The target is the SIMPL domain-containing protein from Akanthomyces, possibly one domain of it.

Target sequence: MAIKIIVSGNGEIKRRPELGIINLRVHASGRDQARVSSDVRETVKMVQDQLRPLATASNNHDSSTPAVKEWSSGLLSTYSYEEQADSNRHGDGAESARVRTHQATVDISATFADFTCLTDFSTAMSSVAHAEVQNVDWVLTPETKLRLNSEVIGLACSSAQAKANAYAAALGRTSITPVEIDEVNDSIDAFGGTPRFYAMEASGANADDRERLLCVPQDVSLSVTCKATFQIE

Starting minibinder, the first template: SKRKPRLFFLVVDWALEFVRNGFGEGLSDEEAYDETVRLFREKSGELLDEDDLRFIEDMRDHLVDELRRQRRFRGV

Structure prediction before any mutation:
Amino acid sequence: MAIKIIVSGNGEIKRRPELGIINLRVHASGRDQARVSSDVRETVKMVQDQLRPLATASNNHDSSTPAVKEWSSGLLSTYSYEEQADSNRHGDGAESARVRTHQATVDISATFADFTCLTDFSTAMSSVAHAEVQNVDWVLTPETKLRLNSEVIGLACSSAQAKANAYAAALGRTSITPVEIDEVNDSIDAFGGTPRFYAMEASGANADDRERLLCVPQDVSLSVTCKATFQIE
Amino acid sequence: SKRKPRLFFLVVDWALEFVRNGFGEGLSDEEAYDETVRLFREKSGELLDEDDLRFIEDMRDHLVDELRRQRRFRGV
């Protein structure tokens, strides 16, 4: 009797992060576009001046590895919008009391190999006007990811094999042959929840608590799920 | 008030997350942005008041442009 066994195999590896990527936003708003742009440019220069020496190889130790592996700044982004200065006047788009608000933004990204330096930098940024740490991405190096990815795939396949062998044994069979392996991908149906900004505002959380939590290194989880088909011999 | 800038970047960051997860494959930046806003309204729309929704609508072109800028900067 020809029987196919279809099972899911799971592999998971957790590792301590090797790098922390700080994503920083420098932003200003106001009614004077020149002042808004100047504040952002001056702040960006201050941030860059702090990052530049951290990306230099020498730290006066036996190691020549810089605390900051790389960093970059984006282009200046500007926009403006009009808003009513007097809320007592409704629906009058031609109202001369409308005011224009200008916004300017630069994004900066920095990859830290030294997490003490990352925390010190993040703390320094909390006292810089117009600068805000958006998040920290805790990652592995590409080399480590490549090595571990092969390992986690092997774990997923071994998991599927073990399940298939158990089913075959329960049916009094001793041999199975792999037929098909399919990688399971994430579903869009899981996307979209309560935005973090509004959830934090509703809960009363403040920016200092959020920033402190962002600097705590998080383990990196690598996982693969496969769907494997075996044929009982 | 800092509500408008916070809302602006909330919407952009949410659209960026949508694209990073690969859901925007085959879509233009405008289409990916519109789909992101549609999903947000469907799942969490009552968190935005009438003034918030008007601001998002008025600033759509700027929000799409900012999504495009963020994608280029982050390589997504």

Nothing here has been measured in a laboratory: the structures are computed models, and each effect is called from a structure prediction model's own score for the interface.

## Candidate 1: P5M + L7F

Problem: Both substitutions fall in the binder's helix 1. In the template, Pro5 lies against the target's His27 and Gln103, while Leu7 has no steady partner. Do two bulkier side chains help here?

Solution: The candidate is predicted to bind worse, so the template stays. The model no longer places the complex reliably, so new contacts cannot be read. They give no explanation, and the two substitutions cannot be told apart.

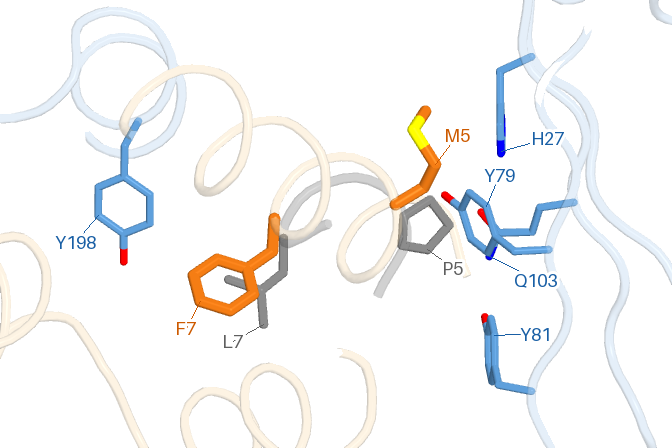
Close-up of P5M + L7F, old side chains gray and new ones orange, with the target's His27, Tyr79, Tyr81, Gln103 and Tyr198 in blue. In every panel, a dashed line is a polar contact in that particular model; the text goes by what most predictions agree on, which may be fewer bonds.

## Candidate 2: N21R

Problem: Asn21, late in helix 1, only grazes the target's Phe191. What does a long, positively charged side chain do in its place?

Solution: It is superior by the score, and N21R is carried forward. Arg21 forms a salt bridge with the target's Asp186 and rests against Phe191. Elsewhere, binder Leu7 gains Met200 and Leu10 loses Pro195. As the only substitution, N21R earns the credit, probably because its charge is opposite to that of Asp186.

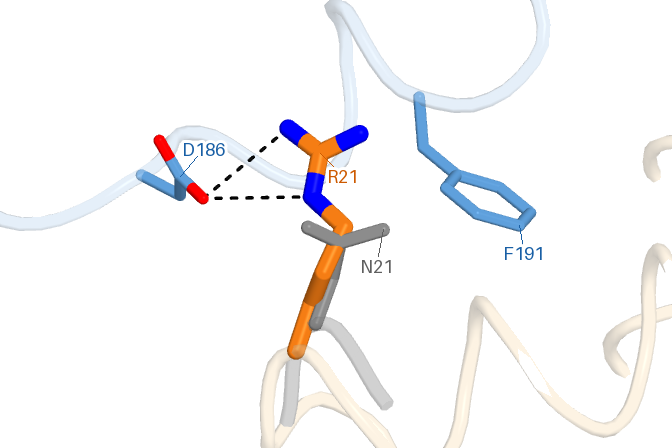
Close-up of N21R with the target's Asp186 and Phe191.

## Candidate 3: F8Y + V12R + Q70N

Problem: In helix 1, Phe8 sits on the target's Tyr79 and Val12 touches nothing steadily. In helix 3, Gln70 hydrogen-bonds to Asp107. What happens when all three change?

Solution: Predicted affinity is higher, and all three join the template. Tyr8 keeps Tyr79 and adds Gln103. Arg12 forms a salt bridge with Asp107, though it also lies near the like-charged Arg25. Asn70 has no steady contact. Binder Lys4 now hydrogen-bonds to the backbone of Glu82. The new charge pair may outweigh the bond lost at position 70, but the trial does not separate the three.

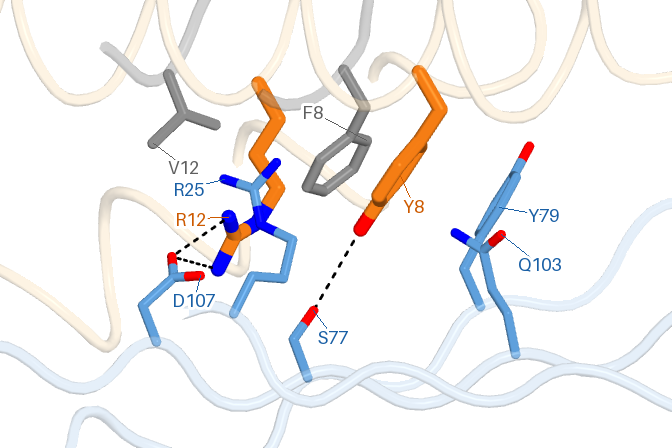
Close-up of F8Y and V12R with the target's Arg25, Ser77, Tyr79, Gln103 and Asp107.

## Candidate 4: Y8R + R69Q

Problem: Tyr8 covers Tyr79 and Gln103. Arg69, in helix 3, hydrogen-bonds to the backbone of the target's Leu76. Can arginine replace the ring while glutamine takes over at 69?

Solution: This is expected to hurt binding badly, and the template is kept. Arg8 hydrogen-bonds to Ser77 and Gln103 and still touches Tyr79, but Gln69 finds no steady partner and Lys4 loses its bond to the Glu82 backbone. New hydrogen bonds evidently do not guarantee a better score. Losing the aromatic ring beside Tyr79 may matter, though R69Q could share the blame.

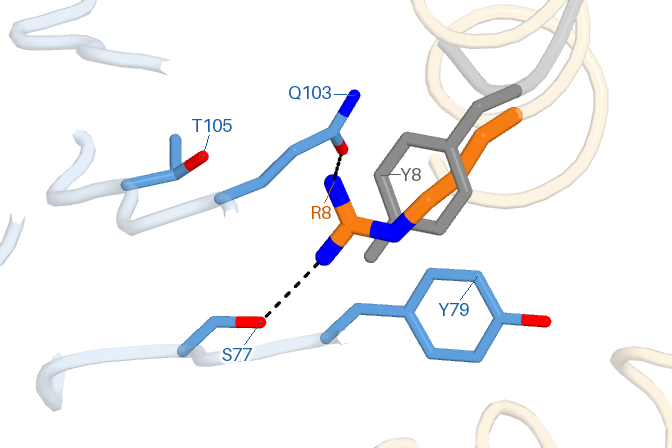
Close-up of Y8R with the target's Ser77, Tyr79, Gln103 and Thr105.

## Candidate 5: R12K + W14D + F55H

Problem: Arg12 pairs with Asp107 and Trp14, also in helix 1, has no steady contact. Phe55, in helix 3, lies on the target's Tyr79 and Tyr81. How do a shorter positive chain, an acid and a histidine fare?

Solution: Far inferior by the score; the template stands. No trustworthy placement emerges, so the new contacts are unknown. R12K preserves the charge, which makes it a less obvious culprit. Histidine is more polar than phenylalanine and may suit the two tyrosines less well, but this remains a guess among three changes.

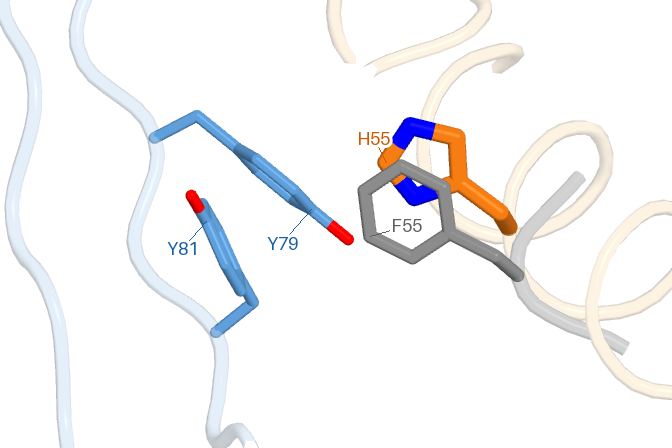
Close-up of F55H, the variant laid onto the earlier design's pose, with the target's Tyr79 and Tyr81.

## Candidate 6: D13P

Problem: Asp13, in the middle of helix 1, forms a salt bridge with the target's Arg25, although the like-charged Asp107 is also close. What if proline takes its place?

Solution: This single substitution is predicted to weaken binding greatly, and it is not kept. Pro13 makes no steady contact, and Tyr8 loses Gln103. The likely reason is that proline removes the charge facing Arg25 and also tends to disturb a helix; the trial cannot weigh one against the other.

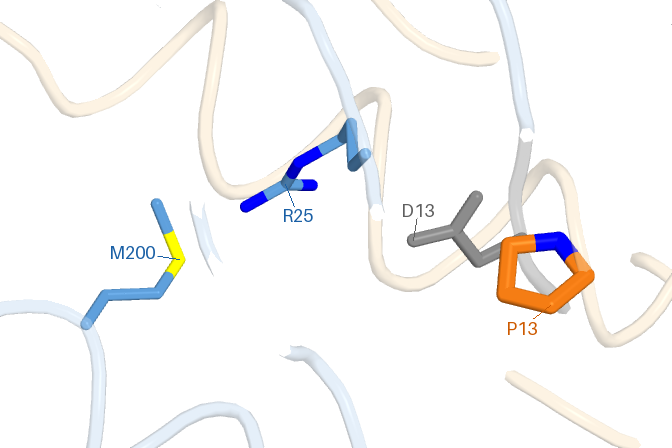
Close-up of D13P with the target's Arg25 and Met200.

## Candidate 7: R12L + K43H + M59V

Problem: Arg12 pairs with Asp107, Lys43 in helix 2 makes slight contact with Asp189, and Met59 in helix 3 lies on Tyr79. Can less charge and smaller bulk serve as well?

Solution: The candidate is predicted to bind worse, leaving the template unchanged. Leu12 has no steady contact, His43 lightly meets Phe191 and Thr194, and Val59 stays on Tyr79. Leu39 gains Phe191, but Lys4 loses its backbone bond and Tyr8 loses Gln103. Leucine offers neither charge nor polarity beside Asp107, which may contribute.

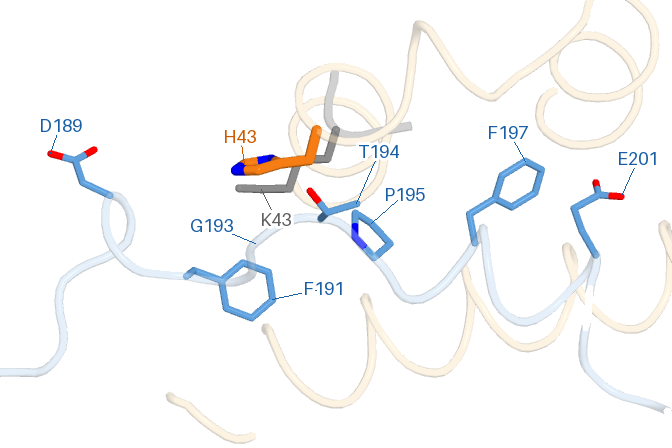
Close-up of K43H with the target's Asp189, Phe191, Gly193, Thr194, Pro195, Phe197 and Glu201.

## Candidate 8: K4S + R12Q

Problem: Near the start of helix 1, Lys4 lies along the target's Tyr81 and hydrogen-bonds to the backbone of Glu82. Arg12 again pairs with Asp107. Are short or uncharged polar residues enough?

Solution: Predicted affinity is much lower, so neither substitution is adopted. The model gives no dependable arrangement to inspect. Serine is probably too short to replace lysine's reach, while glutamine lacks the charge for a salt bridge; their shares remain unknown.

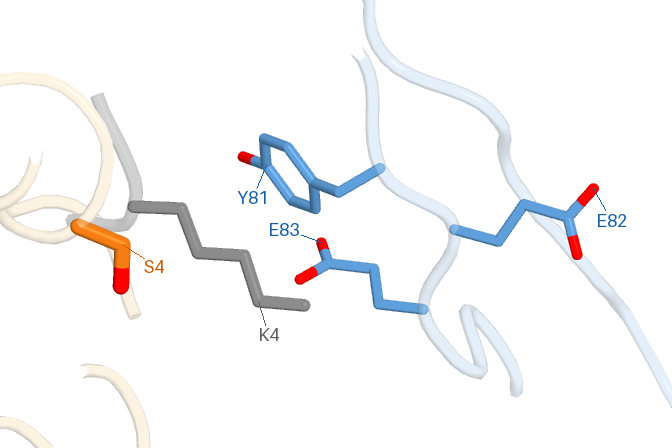
Close-up of K4S with the target's Tyr81, Glu82 and Glu83.

## Candidate 9: R12Y + L53E

Problem: Arg12 has a favorable partner in Asp107 and an unfavorable neighbor in Arg25. Leu53, in helix 3, has no steady contact. What follows if position 12 becomes aromatic and position 53 acidic?

Solution: The score hardly moves, and the template remains. Tyr12 touches Arg25 and Asp107 only lightly, and Glu53 still has no steady partner. Leu47 gains Phe197, while Tyr8 loses Gln103. Giving up the salt bridge may be offset by relief from the like charge of Arg25, so arginine looks useful at 12 but not indispensable.

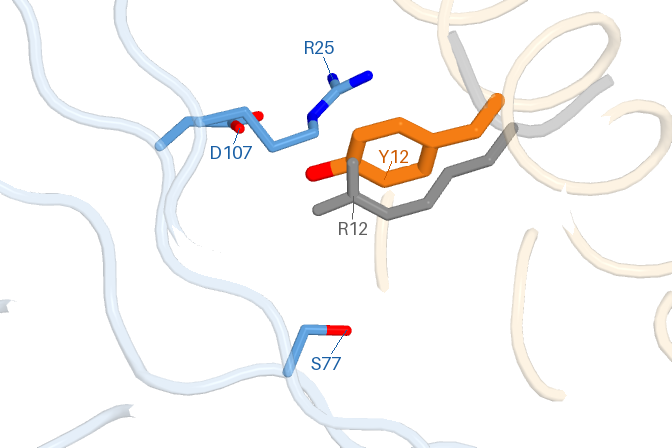
Close-up of R12Y with the target's Arg25, Ser77 and Asp107.

## Candidate 10: K4F + D13Y + R21K

Problem: Lys4 combines contact with Tyr81 and a hydrogen bond to the Glu82 backbone. Asp13 pairs with Arg25, and Arg21 covers Phe191. Can two aromatic rings and a lysine do these jobs?

Solution: They are inferior by the score, and the template is retained. Phe4 keeps Tyr81 but not the backbone bond. Tyr13 shifts its contact to Thr194, and Lys21 remains on Phe191. The loss of polar and charged partners at 4 and 13 is a reasonable suspect, without being isolated.

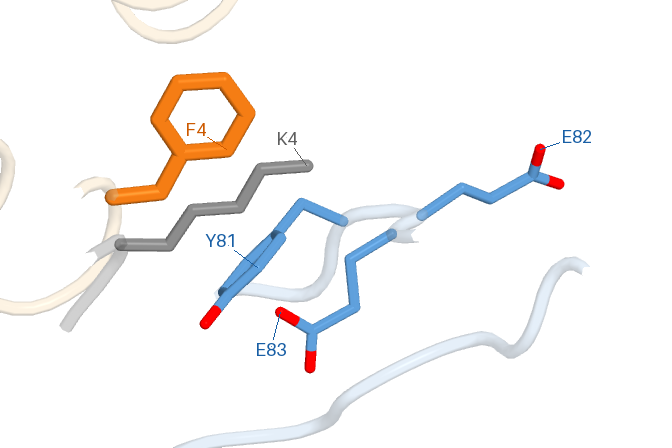
Close-up of K4F with the target's Tyr81, Glu82 and Glu83.

## Candidate 11: R6H + F9N + F23M

Problem: Arg6 has no steady contact in this template. Phe9, on the same helix, covers Arg25, His27 and Thr105, and Phe23, in the following loop, sits on Phe191. What do these smaller or more flexible replacements achieve?

Solution: The set is expected to hurt binding. It is set aside, even though His6 reaches Met200 and Met23 touches both Ile188 and Phe191. Asn9 keeps only Arg25, and Lys4 loses its backbone bond. Asparagine's small, polar side chain probably fills the place of Phe9 poorly, though three changes are mixed here.

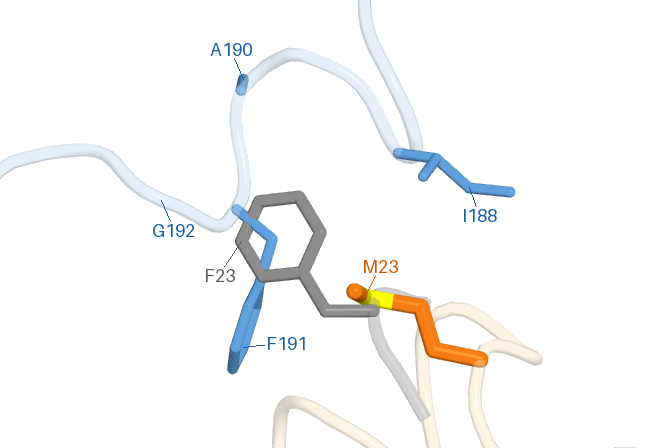
Close-up of F23M with the target's Ile188, Ala190, Phe191 and Gly192.

## Candidate 12: F23R + L27K + M59I

Problem: Phe23 rests on Phe191, its loop neighbor Leu27 has no steady contact, and Met59 covers Tyr79. Is positive charge welcome in the loop?

Solution: The candidate is predicted to bind worse, and the template carries on. Arg23 and Lys27 have no steady contacts, while Ile59 stays on Tyr79. Lys4 and Tyr8 again lose polar-side partners, Glu82 and Gln103. Trading an aromatic ring for a charged chain beside Phe191 is the likeliest cost, but not a proven one.

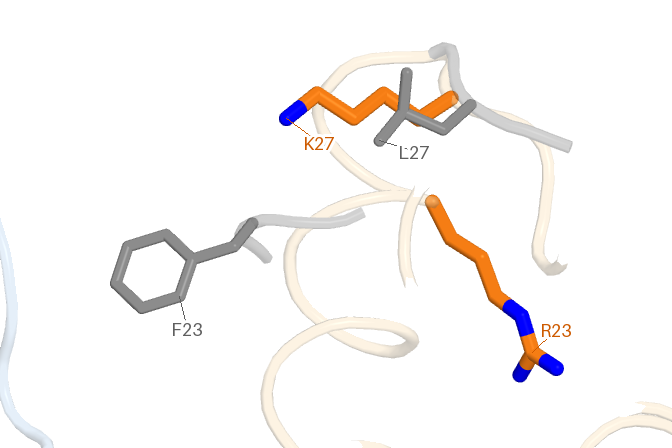
Close-up of F23R and L27K, the old binder laid onto the new pose, with no target residue close enough to be drawn.

## Candidate 13: F9M + R21L + M59F

Problem: Phe9 spans Arg25, His27 and Thr105; Arg21 lies on Phe191; Met59 lies on Tyr79. Do other greasy side chains serve equally well?

Solution: No, predicted affinity is lower, and nothing is carried forward. Met9 loses His27, but Leu21 and Phe59 keep their listed partners. Arg12 gains a hydrogen bond to Ser77 and Lys43 one to the Phe191 backbone, while Lys4 loses its own. Leucine cannot offer Asp186 a positive charge, which may explain part of the drop.

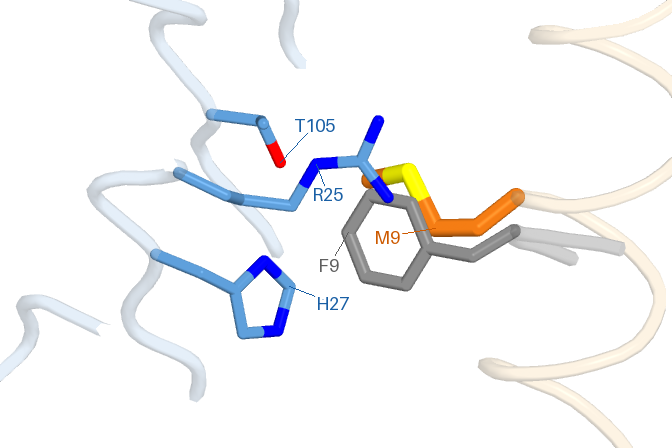
Close-up of F9M with the target's Arg25, His27 and Thr105.

## Candidate 14: Y8D + R69T

Problem: Tyr8 sits on Tyr79 and Gln103, and Arg69 hydrogen-bonds to the Leu76 backbone. What if both become short polar residues, one of them negatively charged?

Solution: Binding is predicted to weaken severely, so the template holds. The contacts cannot be read with confidence. Aspartate lacks the aromatic surface that tyrosine offers Tyr79, a plausible cause; the shorter threonine may add to it.

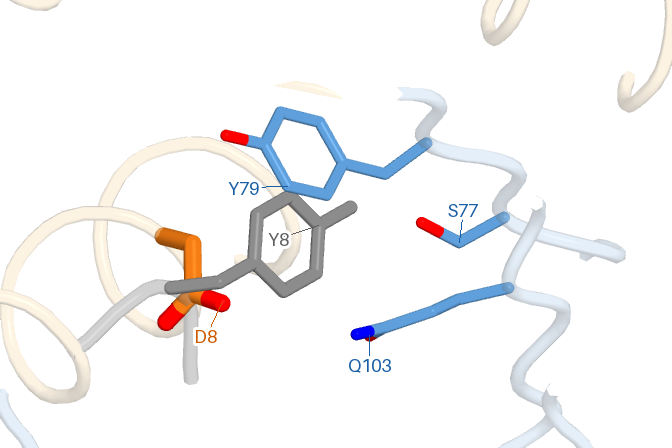
Close-up of Y8D with the target's Ser77, Tyr79 and Gln103.

## Candidate 15: Y8F + F9A + M59Y

Problem: Tyr8 meets Tyr79 and Gln103, Phe9 covers Arg25, His27 and Thr105, and Met59 touches Tyr79. Which matters more, a hydroxyl, a large ring or a flexible chain?

Solution: The trio is far inferior by the score and is dropped, without settling the question. No reliable pose shows the new contacts. Y8F removes only a hydroxyl, whereas F9A removes most of a large side chain, so the lost bulk at 9 is the stronger suspect.

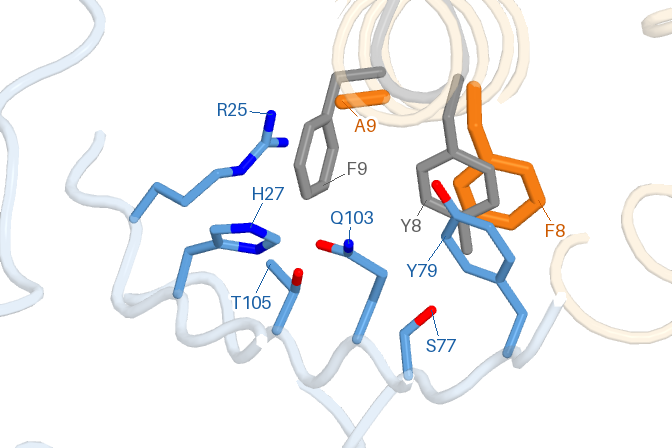
Close-up of Y8F and F9A with the target's Arg25, His27, Ser77, Tyr79, Gln103 and Thr105.

## Candidate 16: D29V + E57R + M59I

Problem: Asp29 in helix 2 and Glu57 in helix 3 have no steady target contacts; Met59 lies on Tyr79. Can residues away from the target be changed freely?

Solution: Not in this combination, which is predicted to bind much worse; the template stays. The binder shifts on the target. Val29 and Arg57 still touch nothing steadily, Ile59 only brushes Tyr79, and Phe23 loses Phe191, although Glu66 gains a hydrogen bond to the Thr78 backbone. The contacts do not fully explain so large a drop.

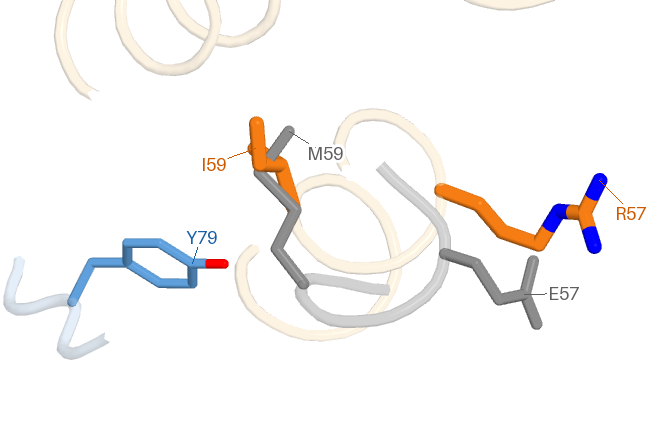
Close-up of M59I and E57R with the target's Tyr79.

## Candidate 17: L10A + W14L

Problem: Leu10 and Trp14, both in helix 1, have no steady contacts in the template. Does trimming them open a gap or improve the fit?

Solution: The pair is predicted to strengthen binding, and both substitutions enter the template. Ala10 now meets Phe197, Leu14 meets Phe191, and Leu39 in helix 2 also reaches Phe191. Smaller side chains may let the helix settle more closely, but the two effects are not separated.

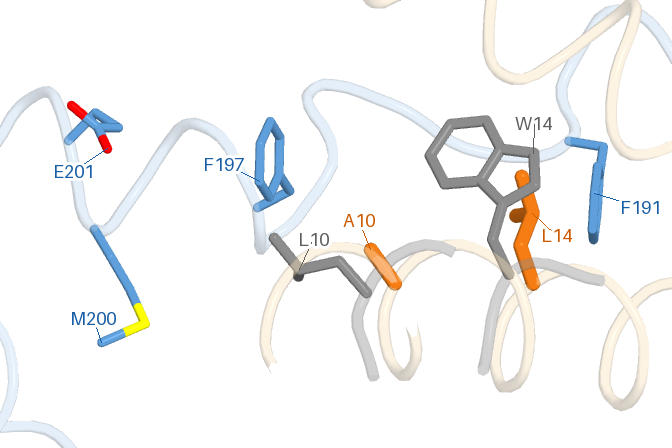
Close-up of W14L and L10A with the target's Phe191, Phe197, Met200 and Glu201.

## Candidate 18: K4Y + L14W + R74Y

Problem: Lys4 touches Tyr81, hydrogen-bonds to the Glu82 backbone and lies near the like-charged Arg98. Leu14 sits on Phe191, and Arg74 at the end of helix 3 has no steady contact. Would three aromatic residues grip better?

Solution: They are predicted to bind worse, and the template is unchanged. Tyr4 keeps Tyr81 but loses the backbone bond. Trp14 reaches Phe191, Gly192 and Pro195, yet Leu39 loses Phe191; Tyr74 adds nothing steady. Tryptophan's extra bulk may displace neighboring contacts, so wider reach at one position need not improve the whole.

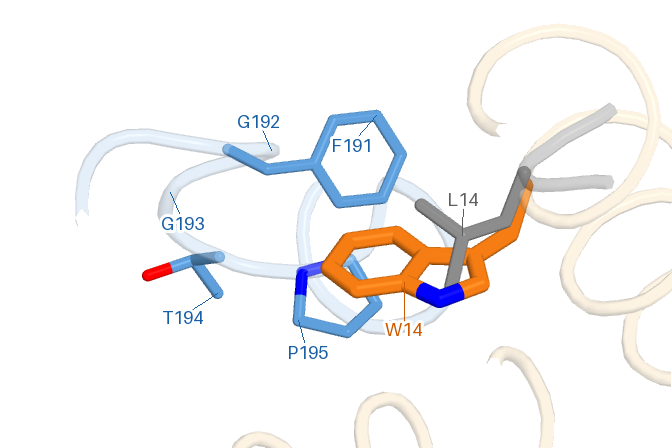
Close-up of L14W with the target's Phe191, Gly192, Gly193, Thr194 and Pro195.

## What this target wants from a binder

The best design overall is the template from candidate 17, carrying F8Y, L10A, V12R, W14L, N21R and Q70N. It is predicted to bind far better than the starting design.

Final sequence: SKRKPRLYFAVRDLALEFVRRGFGEGLSDEEAYDETVRLFREKSGELLDEDDLRFIEDMRDHLVDELRRNRRFRGV

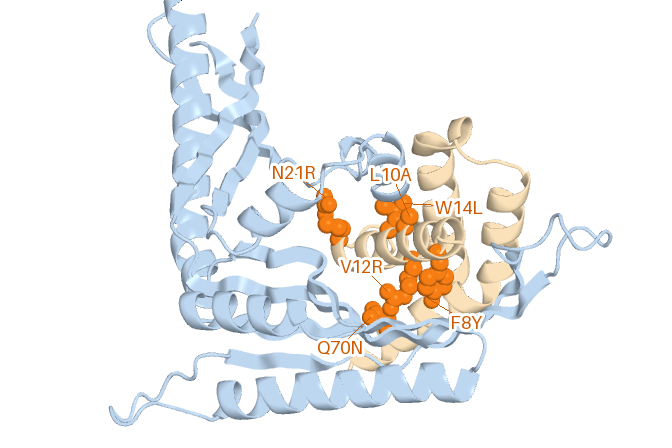
The whole final complex, target pale blue and binder pale orange, with the side chains that differ from the start shown as orange spheres.

The predictions favor a helix 1 that mixes aromatic, charged and small residues. The clearest lessons come from single substitutions: arginine at 21, facing Asp186 and Phe191, helps, while proline at 13 hurts badly. Aspartate at 13 suits Arg25.

The other lessons come from combinations and are less certain. Tyrosine at 8 and phenylalanine at 9 look like good matches for the strand surface around Tyr79, Gln103, Arg25, His27 and Thr105; every set that altered either one in the later templates scored lower. Lysine at 4 joins contact with Tyr81 to a backbone hydrogen bond at Glu82, and serine, phenylalanine and tyrosine all appeared in losing sets. Arginine at 12 can pair with Asp107, but tyrosine was tolerated there.

Around Phe191 and Phe197, the modelled interface favors a close greasy fit: alanine at 10, leucine at 14 and phenylalanine at 23. In helix 3, phenylalanine at 55 and methionine at 59 cover the tyrosines, and no set replacing either did better.

What to avoid, then, is proline within helix 1, charge in place of the aromatic residues at 8 and 23, and extra bulk at 14 for its own sake. Nor should a residue be assumed free to change because it touches nothing, as candidate 16 warns.